# Editing a minibinder against a carboxypeptidase regulatory-like domain-containing protein

Our target is a carboxypeptidase regulatory-like domain-containing protein from Planctomycetota, or possibly one domain of it: MKRMILGLALLVMTAAGCGPDLSHLPKTVTAEGTVTLDGKPIENATVVAIADQGEYSARGVTDATGKYSLQAFEEKKGAVPGSYRVQVNKTVLTESGGGEDENSIGSVNVQYGLPKKYAAVSTSGLTLVIPDQDKSDLNFELKSN

We start from this 67-residue minibinder: MSEKERFEVIKEVFQKFVGKPPPNLSFDISFALKTGNFDIFRAYFGDEEEFVEFLREVRRRLRKLQQ

Predicted structure:
């Protein structure tokens, strides 16, 4: 931890002379679970959890069994305990056509591999509470209705 | 073109659209570059249209780097 982590400065992003971050990343815990759609595991779905308080996010991508593991920081595993609003995406970003006058740049399309409502925290209706302990049963059972 | 240049382009474009970047934006950018998965950014935008505009600008800027 000695590299990027200098503990003394945790309250002092105002400590102009330090330069290192607060040297303490927030505590994280293992936060894992599965994603299903109509009972079927969904591979390659991106789970993003946005904290209700603070500015932290955590993300994970489901594997072939529908399992994901949230990670908030590149430097360590897990997510910060707290309450989250969640989105689950499985989208394909494509360029449509792209006539000569557009050069393909202005024609990005989104195609949804899951019901569109899950694609944004504002519409998904999905929430998550990550307790201050490791959890592997944080499951999302999505419905195609 | 180098991965660092692409990283900076995505960062610059993101900051034009989102006034307060999340603390771990660097991780999200690195993840997107490594995986090609830009879904991770969707959560930071209020609507799909704004997210698509972000993606369009990123692609435009990255193509210019290939020149």
């Amino acid at each position: 931890m000695k590299r990027m982590i200098l503990g003394l400065a945790l309250l002092v992003m105002t400590a102009a002379g330090c330069g290192p971050d607060l040297s303490h990343l927030p505590k994280t815990v293992t936060a894992e679970g599965t994603v299903t759609l109509d009972g079927k595991p969904i591979e390659n779905a991106t789970v993003v959890a946005i904290a209700d308080q603070g500015e932290y996010s955590a993300r994970g991508v489901t594997d072939a069994t529908g399992k994901y593991s949230l990670q908030a920081f590149e430097e360590k595993k897990g997510a910060v305990p707290g309450s989250y609003r969640v989105q689950v995406n499985k989208t394909v970003l494509t360029e449509s056509g792209g006539g000569e006058d557009e050069n393909s740049i202005g024609s990005v399309n989104v195609q949804y591999g899951l019901p569109k409502k899950y694609a944004a925290v504002s519409t998904s209706g999905l929430t998550l509470v990550i307790p201050d302990q490791d959890k592997s049963d944080l499951n999302f059972e999505l419905k195609s209705n | 073109m180098s991965e660092k240049e692409r990283f900076e382009v995505i960062k610059e474009v993101f900051q034009k659209f989102v006034g307060k970047p999340p603390p771990n934006l660097s991780f999200d950018i690195s993840f997107a570059l490594k995986t090609g998965n830009f879904d991770i950014f969707r959560a930071y935008f209020g609507d799909e249209e704004e997210f698509v505009e972000f993606l369009r600008e990123v692609r435009r800027r990255l193509r210019k780097l290939q020149q």

The site is a surface of strands and adjoining loops. The binder's second helix lies by target Arg59, Val61 and the loop from Gln71 to Glu74. Its third helix meets target Thr46, Asn89 and Thr91. Its fourth covers target Leu93, Val108 and Val110, a hydrophobic patch bordered by Glu95 and Lys116. Both chains have an Arg59, so I always say whose it is.

Every structure and effect here comes from a computer prediction of the interface, with nothing measured. We build each candidate from the best design so far, the reference, and compare the two.

## Arg59 to Val and Lys64 to Arg

Binder Arg59 forms a salt bridge with target Glu95, while binder Lys64 has no lasting contact. With both edits, predicted affinity comes out about even with the reference. The valine rests against target Val108, perhaps making up for the lost bridge.

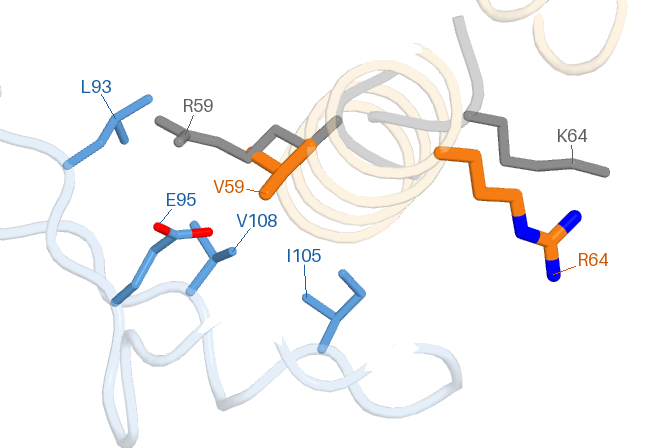
Binder Arg59 to Val and Lys64 to Arg, old side chains gray and new ones orange, with target Leu93, Glu95, Ile105 and Val108 in blue. Only one of the repeated predictions is pictured each time, with dashes for its possible hydrogen bonds; the text follows the consensus of the predictions, so the two can differ.

## Phe31 to Met and Arg63 to Val

Binder Phe31 touches target Val61, and binder Arg63 reaches target Glu95 and Ile105. This candidate is modelled as on par with the reference. Methionine meets target Arg59 and valine keeps the Ile105 contact, suggesting that both positions accept other hydrophobic side chains.

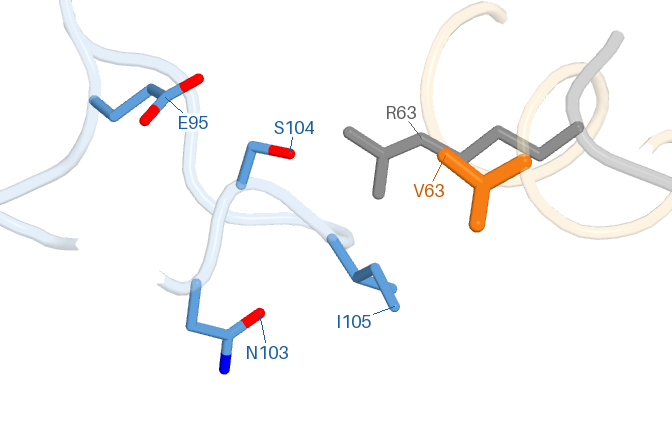
Binder Arg63 to Val, with target Glu95 and Ile105.

## Glu48 to Phe and Arg56 to Tyr

Binder Glu48 bonds with target Tyr112 and Lys116, and binder Arg56 lies against target Val108. The computed interface becomes neither stronger nor weaker. Both new rings reach target Val110, but salt bridges to target Lys116 and Glu95 disappear, so gains and losses may cancel.

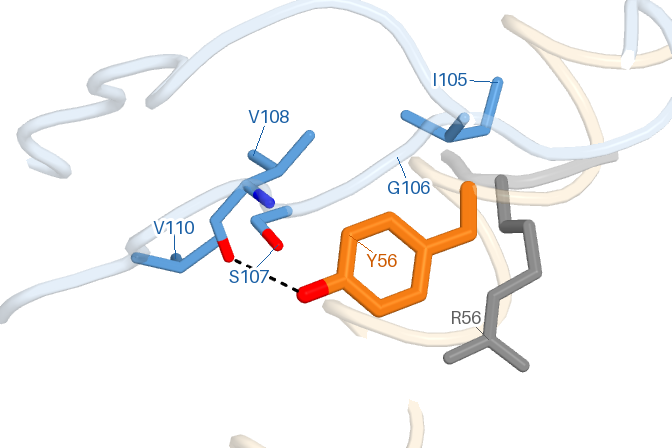
Binder Arg56 to Tyr, with target Ile105, Val108 and Val110.

## Ala32 to Ser

Binder Ala32, in the second helix, has no regular partner on the target. The edit leaves the predicted stability of the complex essentially unchanged. Serine finds no partner either.

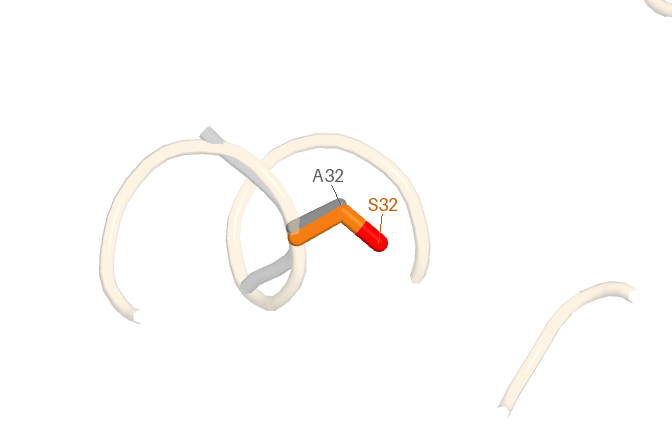
Binder Ala32 to Ser, with no target residue near enough to draw.

## Thr35 to Asn

Further along that helix, binder Thr35 also lacks a steady contact. The variant is predicted to bind far better, and becomes our reference. Asparagine settles against target Val61. Meanwhile binder Asp39 gains target Lys90 and binder Ile40 gains target Thr46, while some contacts from the binder's loops go. The longer side chain may help seat the helices, though one new contact hardly explains so large a gain.

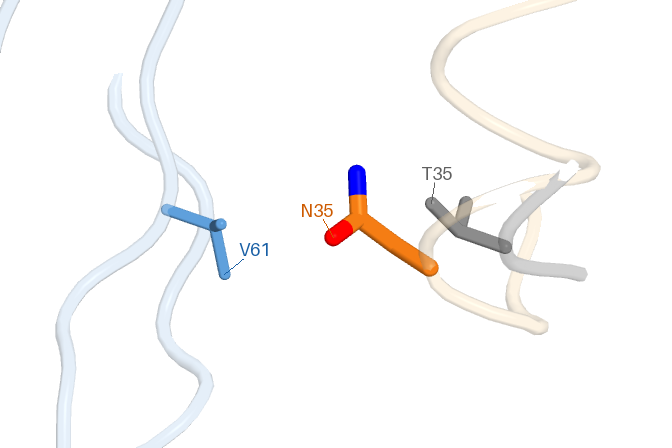
Binder Thr35 to Asn, with target Val61.

## Arg42 to Lys

Binder Arg42, in the third helix, only grazes target Gln87, Asn89, Ala119 and Ala120. The computed verdict is that this edit weakens binding. Lysine leans on target Asn89, while binder Asp39 loses packing against target Lys90 and Thr91. The charge is the same, so arginine's shape probably matters.

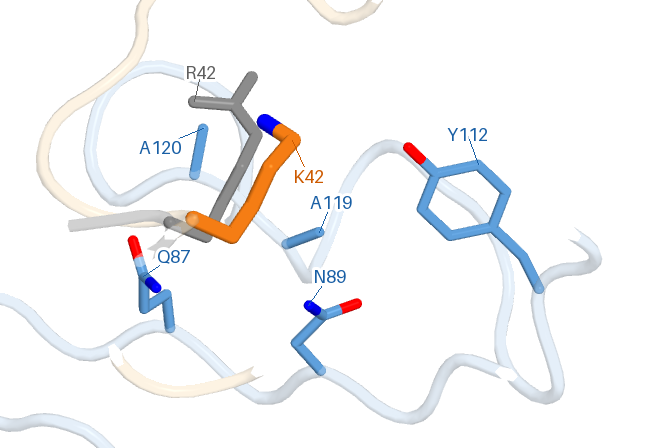
Binder Arg42 to Lys, with target Gln87, Asn89, Ala119 and Ala120.

## Phe27 to Glu and Ala43 to Glu

Binder Phe27 nestles among target Arg59, Gln71, Phe73 and Glu74, while binder Ala43 brushes target Val48, Ile50 and Gln87. Predicted affinity comes out far behind. Binder Glu27 loses the ring's packing and approaches target Glu75, while binder Glu43 meets target Ile50. Charge repulsion and an acid on a hydrophobic surface could both contribute.

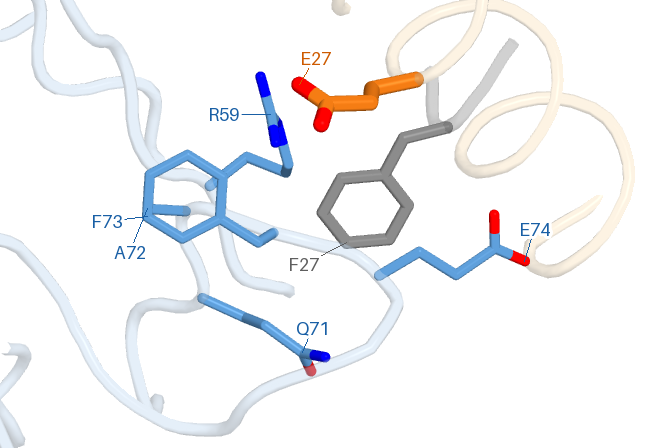
Binder Phe27 to Glu, with target Arg59 and Gln71 through Glu74.

## Ile40 to Val and Glu48 to Ser

Binder Ile40 touches target Thr46 and Arg59, and binder Glu48 engages target Tyr112 and Lys116. The candidate is modelled as tighter, so both edits carry forward. Valine keeps target Arg59, and serine hydrogen-bonds to target Lys116. These sparser contacts do not explain the gain, and we cannot credit either edit alone.

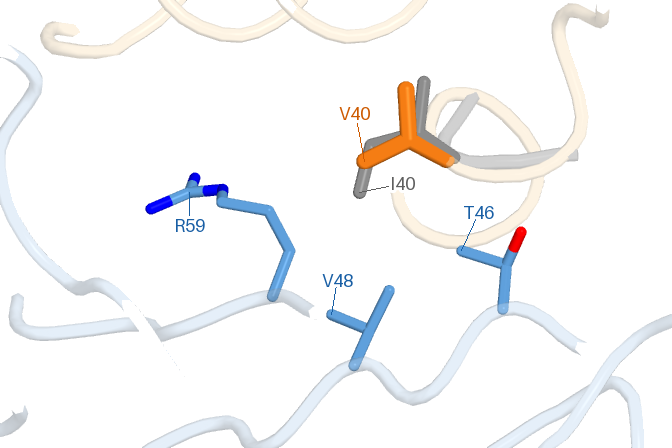
Binder Ile40 to Val, with target Thr46, Val48 and Arg59.

## Phe27 to Met and Val40 to Ala

Binder Phe27 spans target Arg59 and the neighboring loop, and binder Val40 touches that same arginine. The predicted interface becomes much weaker. Methionine misses target Ala72 and Phe73, alanine scarcely reaches the target, and binder Asn35 leaves target Val61. Together, the replacements probably fill too little space.

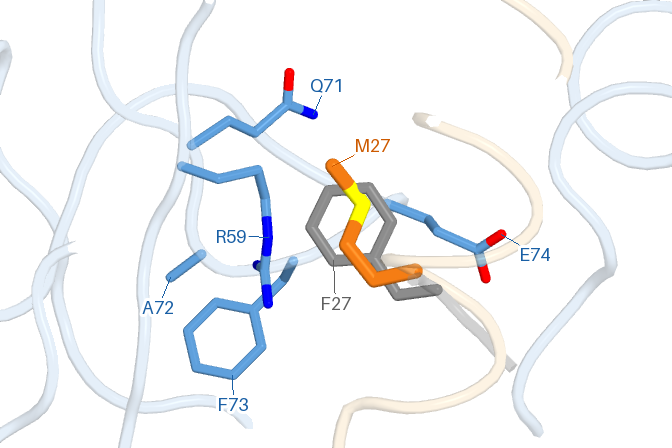
Binder Phe27 to Met, with target Arg59 and Gln71 through Glu74.

## Ser30 to Lys and Glu50 to Leu

Binder Ser30 skims target Glu74, and binder Glu50 has no stable contact. The modelled complex is about as stable as before. Lysine forms a salt bridge with target Glu74, but competition from water may leave that pair worth little.

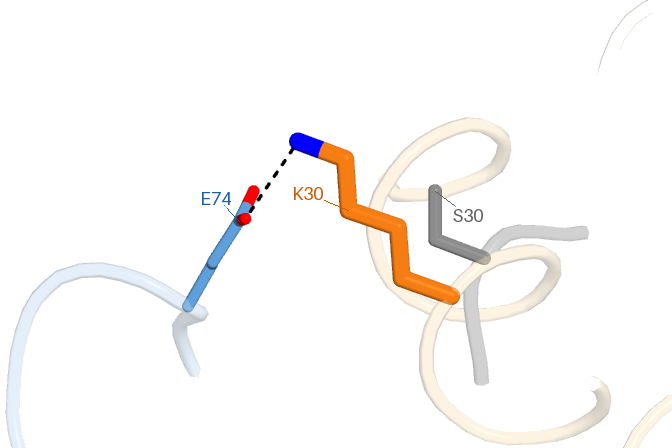
Binder Ser30 to Lys, with target Glu74.

## Val52 to Glu and Lys64 to Arg

In the fourth helix, binder Val52 touches target Val110, while binder Lys64 remains unengaged. This candidate is predicted to bind better, and becomes the reference. Glutamate keeps target Val110, hydrogen-bonds to target Tyr112 and pairs with target Lys116. Binder Arg64 finds no steady partner, so glutamate is the likelier cause, packing with its stem and bonding with its tip.

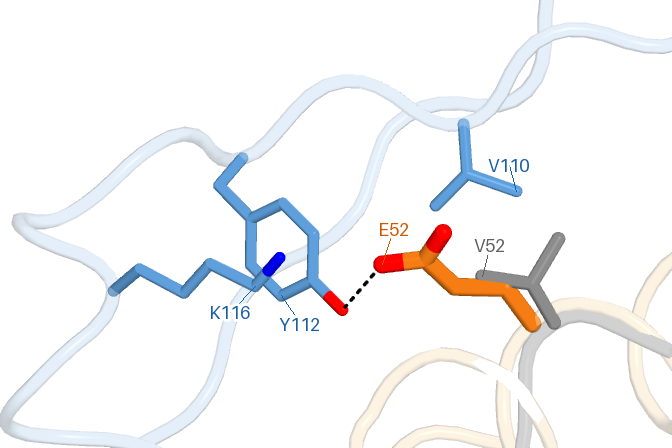
Binder Val52 to Glu, with target Val110, Tyr112 and Lys116.

## Phe31 to Pro and Arg56 to Glu

Binder Phe31 covers target Arg59, Gly60 and Val61, and binder Arg56 hydrogen-bonds to the backbone of target Val108. The predicted verdict is strongly destabilizing. No reliable bound arrangement emerges, so we have no new contacts to read. Proline may disrupt the second helix, though the charge reversal could also hurt.

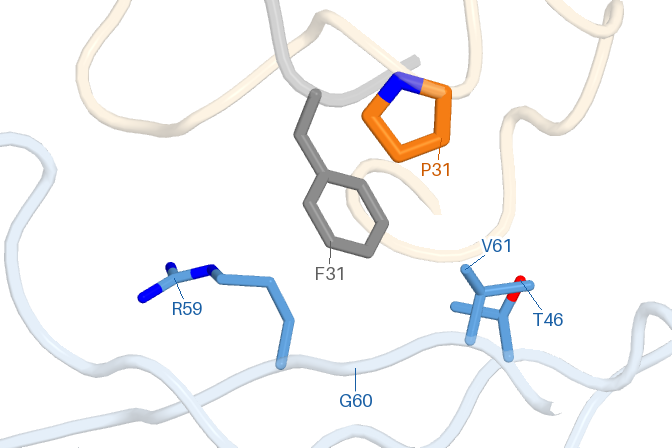
Binder Phe31 to Pro, laid onto the reference's pose, with target Thr46, Arg59, Gly60 and Val61.

## Leu33 to Ile and Phe51 to Tyr

Binder Leu33 makes no consistent contact, and binder Phe51 just reaches target Asn89, Thr91 and Tyr112. Computed affinity comes out roughly level. The new hydroxyl bonds to target Asn89, but contacts elsewhere come and go, possibly offsetting it.

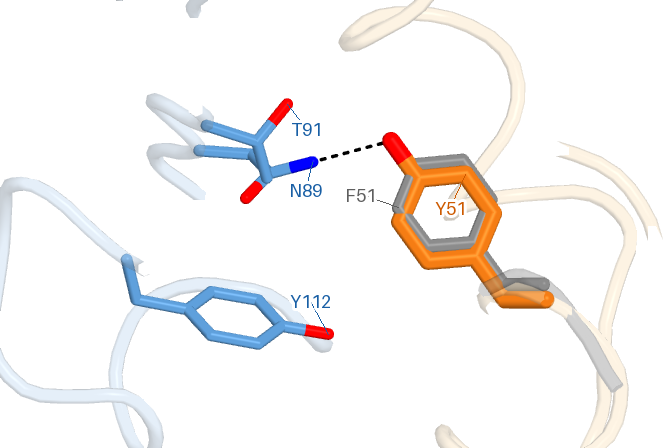
Binder Phe51 to Tyr, with target Asn89, Thr91 and Tyr112.

## Phe27 to Tyr and Asp39 to Arg

Binder Phe27 sits against the target's Phe73 loop, while binder Asp39 hydrogen-bonds to both backbone and side chain of target Thr91. The candidate is modelled as far looser. Tyrosine preserves the ring's contacts, but arginine abandons target Thr91 for Gln87 and Tyr112, and the binder shifts. I suspect the arginine, although neither edit is tested alone.

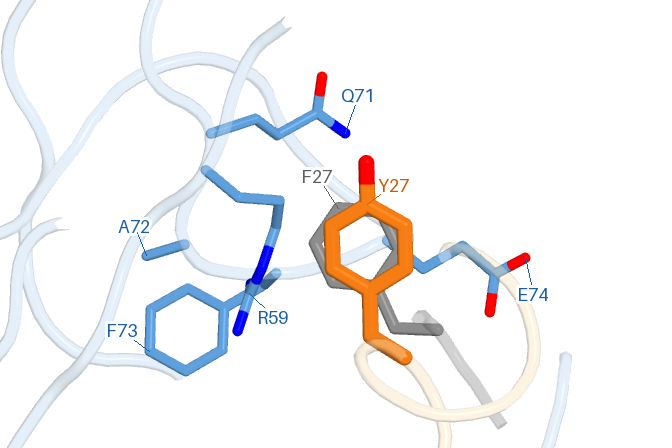
Binder Phe27 to Tyr, with target Arg59 and Gln71 through Glu74.

## Leu55 to Val

Binder Leu55 lies across target Thr91, Leu93 and Val110. The predicted interface stays about as strong. Valine retains only target Leu93, but binder Phe27 and Asp39 pick up contacts that may compensate.

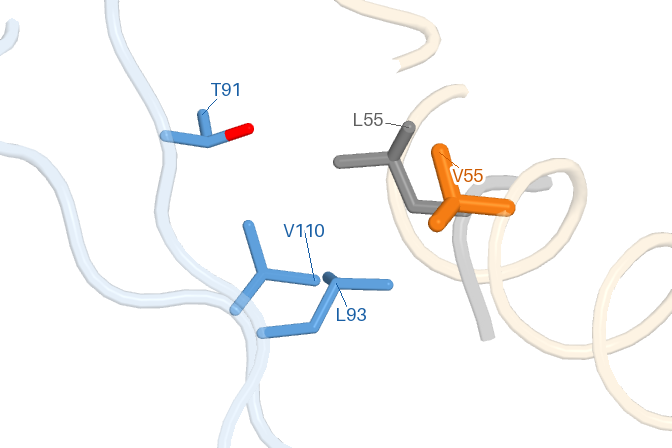
Binder Leu55 to Val, with target Thr91, Leu93 and Val110.

## Asn24 to Asp and Ser30 to Lys

Binder Asn24, in a loop, lightly touches target Ser57, Arg59 and Ala72, as binder Ser30 does target Glu74. The edits leave computed stability about the same. Aspartate forms a salt bridge with target Arg59, and lysine with target Glu74. Again, extra charge pairs here seem to buy little.

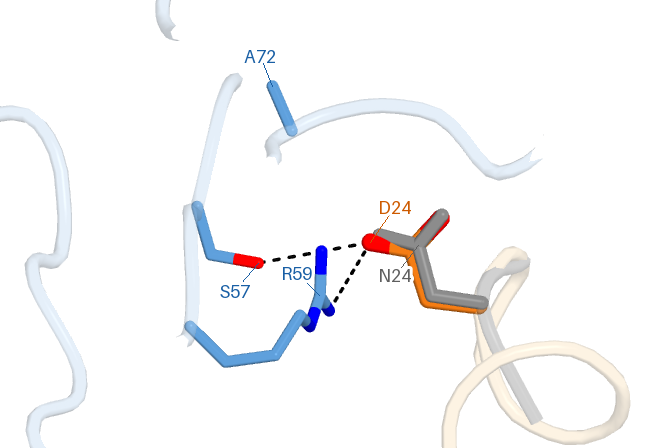
Binder Asn24 to Asp, with target Ser57, Arg59 and Ala72.

## Asp28 to Ser and Leu55 to Phe

Binder Asp28 pairs with target Arg59, and binder Leu55 rests on target Thr91, Leu93 and Val110. The variant is expected to bind far worse. Serine reduces the salt bridge to a hydrogen bond, and phenylalanine trades target Thr91 and Val110 for Glu95 and Val108. Lost charge, added bulk or both could be responsible.

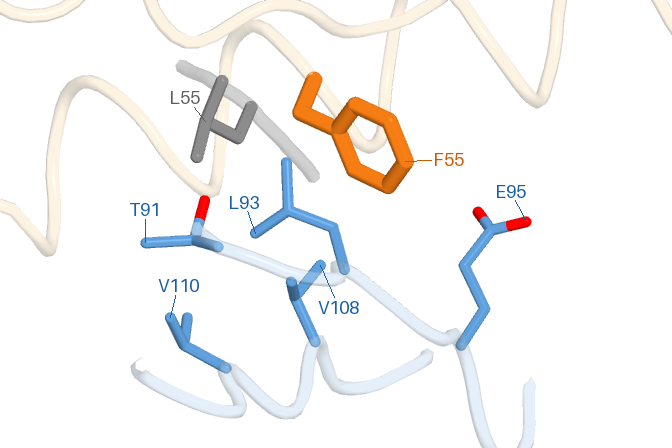
Binder Leu55 to Phe, with target Thr91, Leu93, Glu95, Val108 and Val110.

## Glu52 to Lys and Arg59 to Gln

Binder Glu52 forms a salt bridge with target Lys116, and binder Arg59 with target Glu95. The modelled verdict is destabilizing for binding. Both bridges vanish, along with the hydrogen bond to target Tyr112. The new lysine still packs, but target Lys116 may repel it.

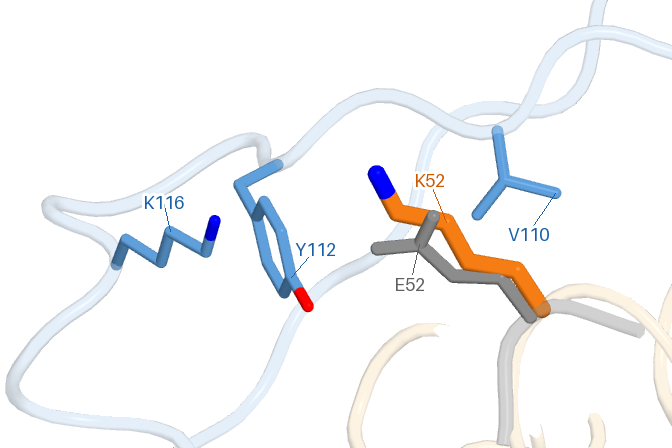
Binder Glu52 to Lys, with target Val110, Tyr112 and Lys116.

## Glu52 to Val

Here binder Glu52, which engages target Val110, Tyr112 and Lys116, returns to valine while binder Arg64 stays. Predicted affinity comes out behind the reference. Valine touches only target Val110, and the binder shifts. This isolates the glutamate and supports crediting it with the earlier gain.

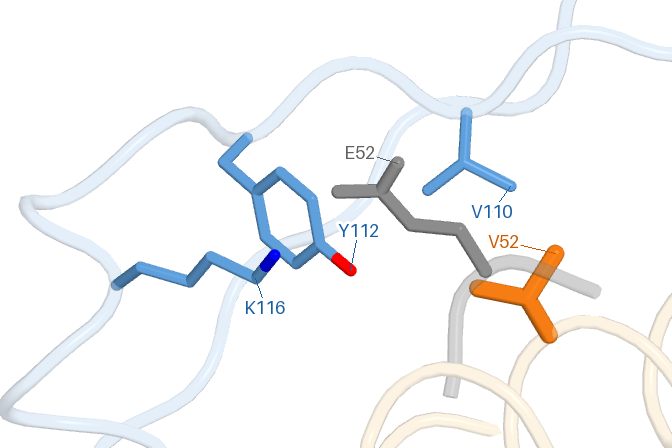
Binder Glu52 to Val, with target Val110, Tyr112 and Lys116.

## The edits we keep

The best design carries Thr35 to Asn, Ile40 to Val, Glu48 to Ser, Val52 to Glu and Lys64 to Arg. Its interface is confidently modelled, and it is predicted to bind far better than the start.

Here is its sequence: MSEKERFEVIKEVFQKFVGKPPPNLSFDISFALKNGNFDVFRAYFGDSEEFEEFLREVRRRLRRLQQ

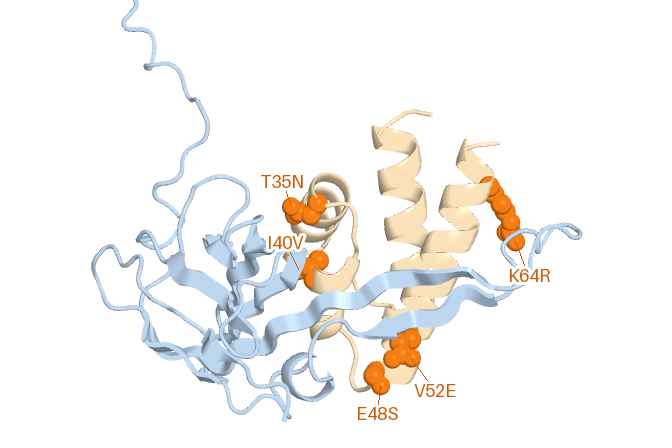
The final complex, target pale blue and binder pale orange, with side chains that differ from the start as orange spheres.

So what does this target want? On the binder's second helix, the predictions favor an aromatic ring at 27 against the target's Phe73 loop, an acid at 28 facing target Arg59, and a hydrophobic side chain at 31. Asparagine at 35, beside target Val61, has the clearest support. On the third helix, they favor aspartate at 39 bonding to target Thr91, valine at 40, and arginine over lysine at 42.

On the fourth helix, they favor glutamate at 52 for target Tyr112 and Lys116, accompanied by serine at 48, with leucine or valine at 55 on target Leu93. Binder arginines at 56, 59 and 63 contact the target but appear replaceable in some combinations, and added salt bridges from binder positions 24 and 30 bring no predicted gain.

The predictions argue against valine or lysine at binder position 52, losing the ring at 27 or the acid at 28, proline at 31, arginine at 39, alanine at 40, glutamate at 43 or 56, and phenylalanine at 55. Most of these warnings come from paired edits, so they apply most firmly to the combinations we have seen.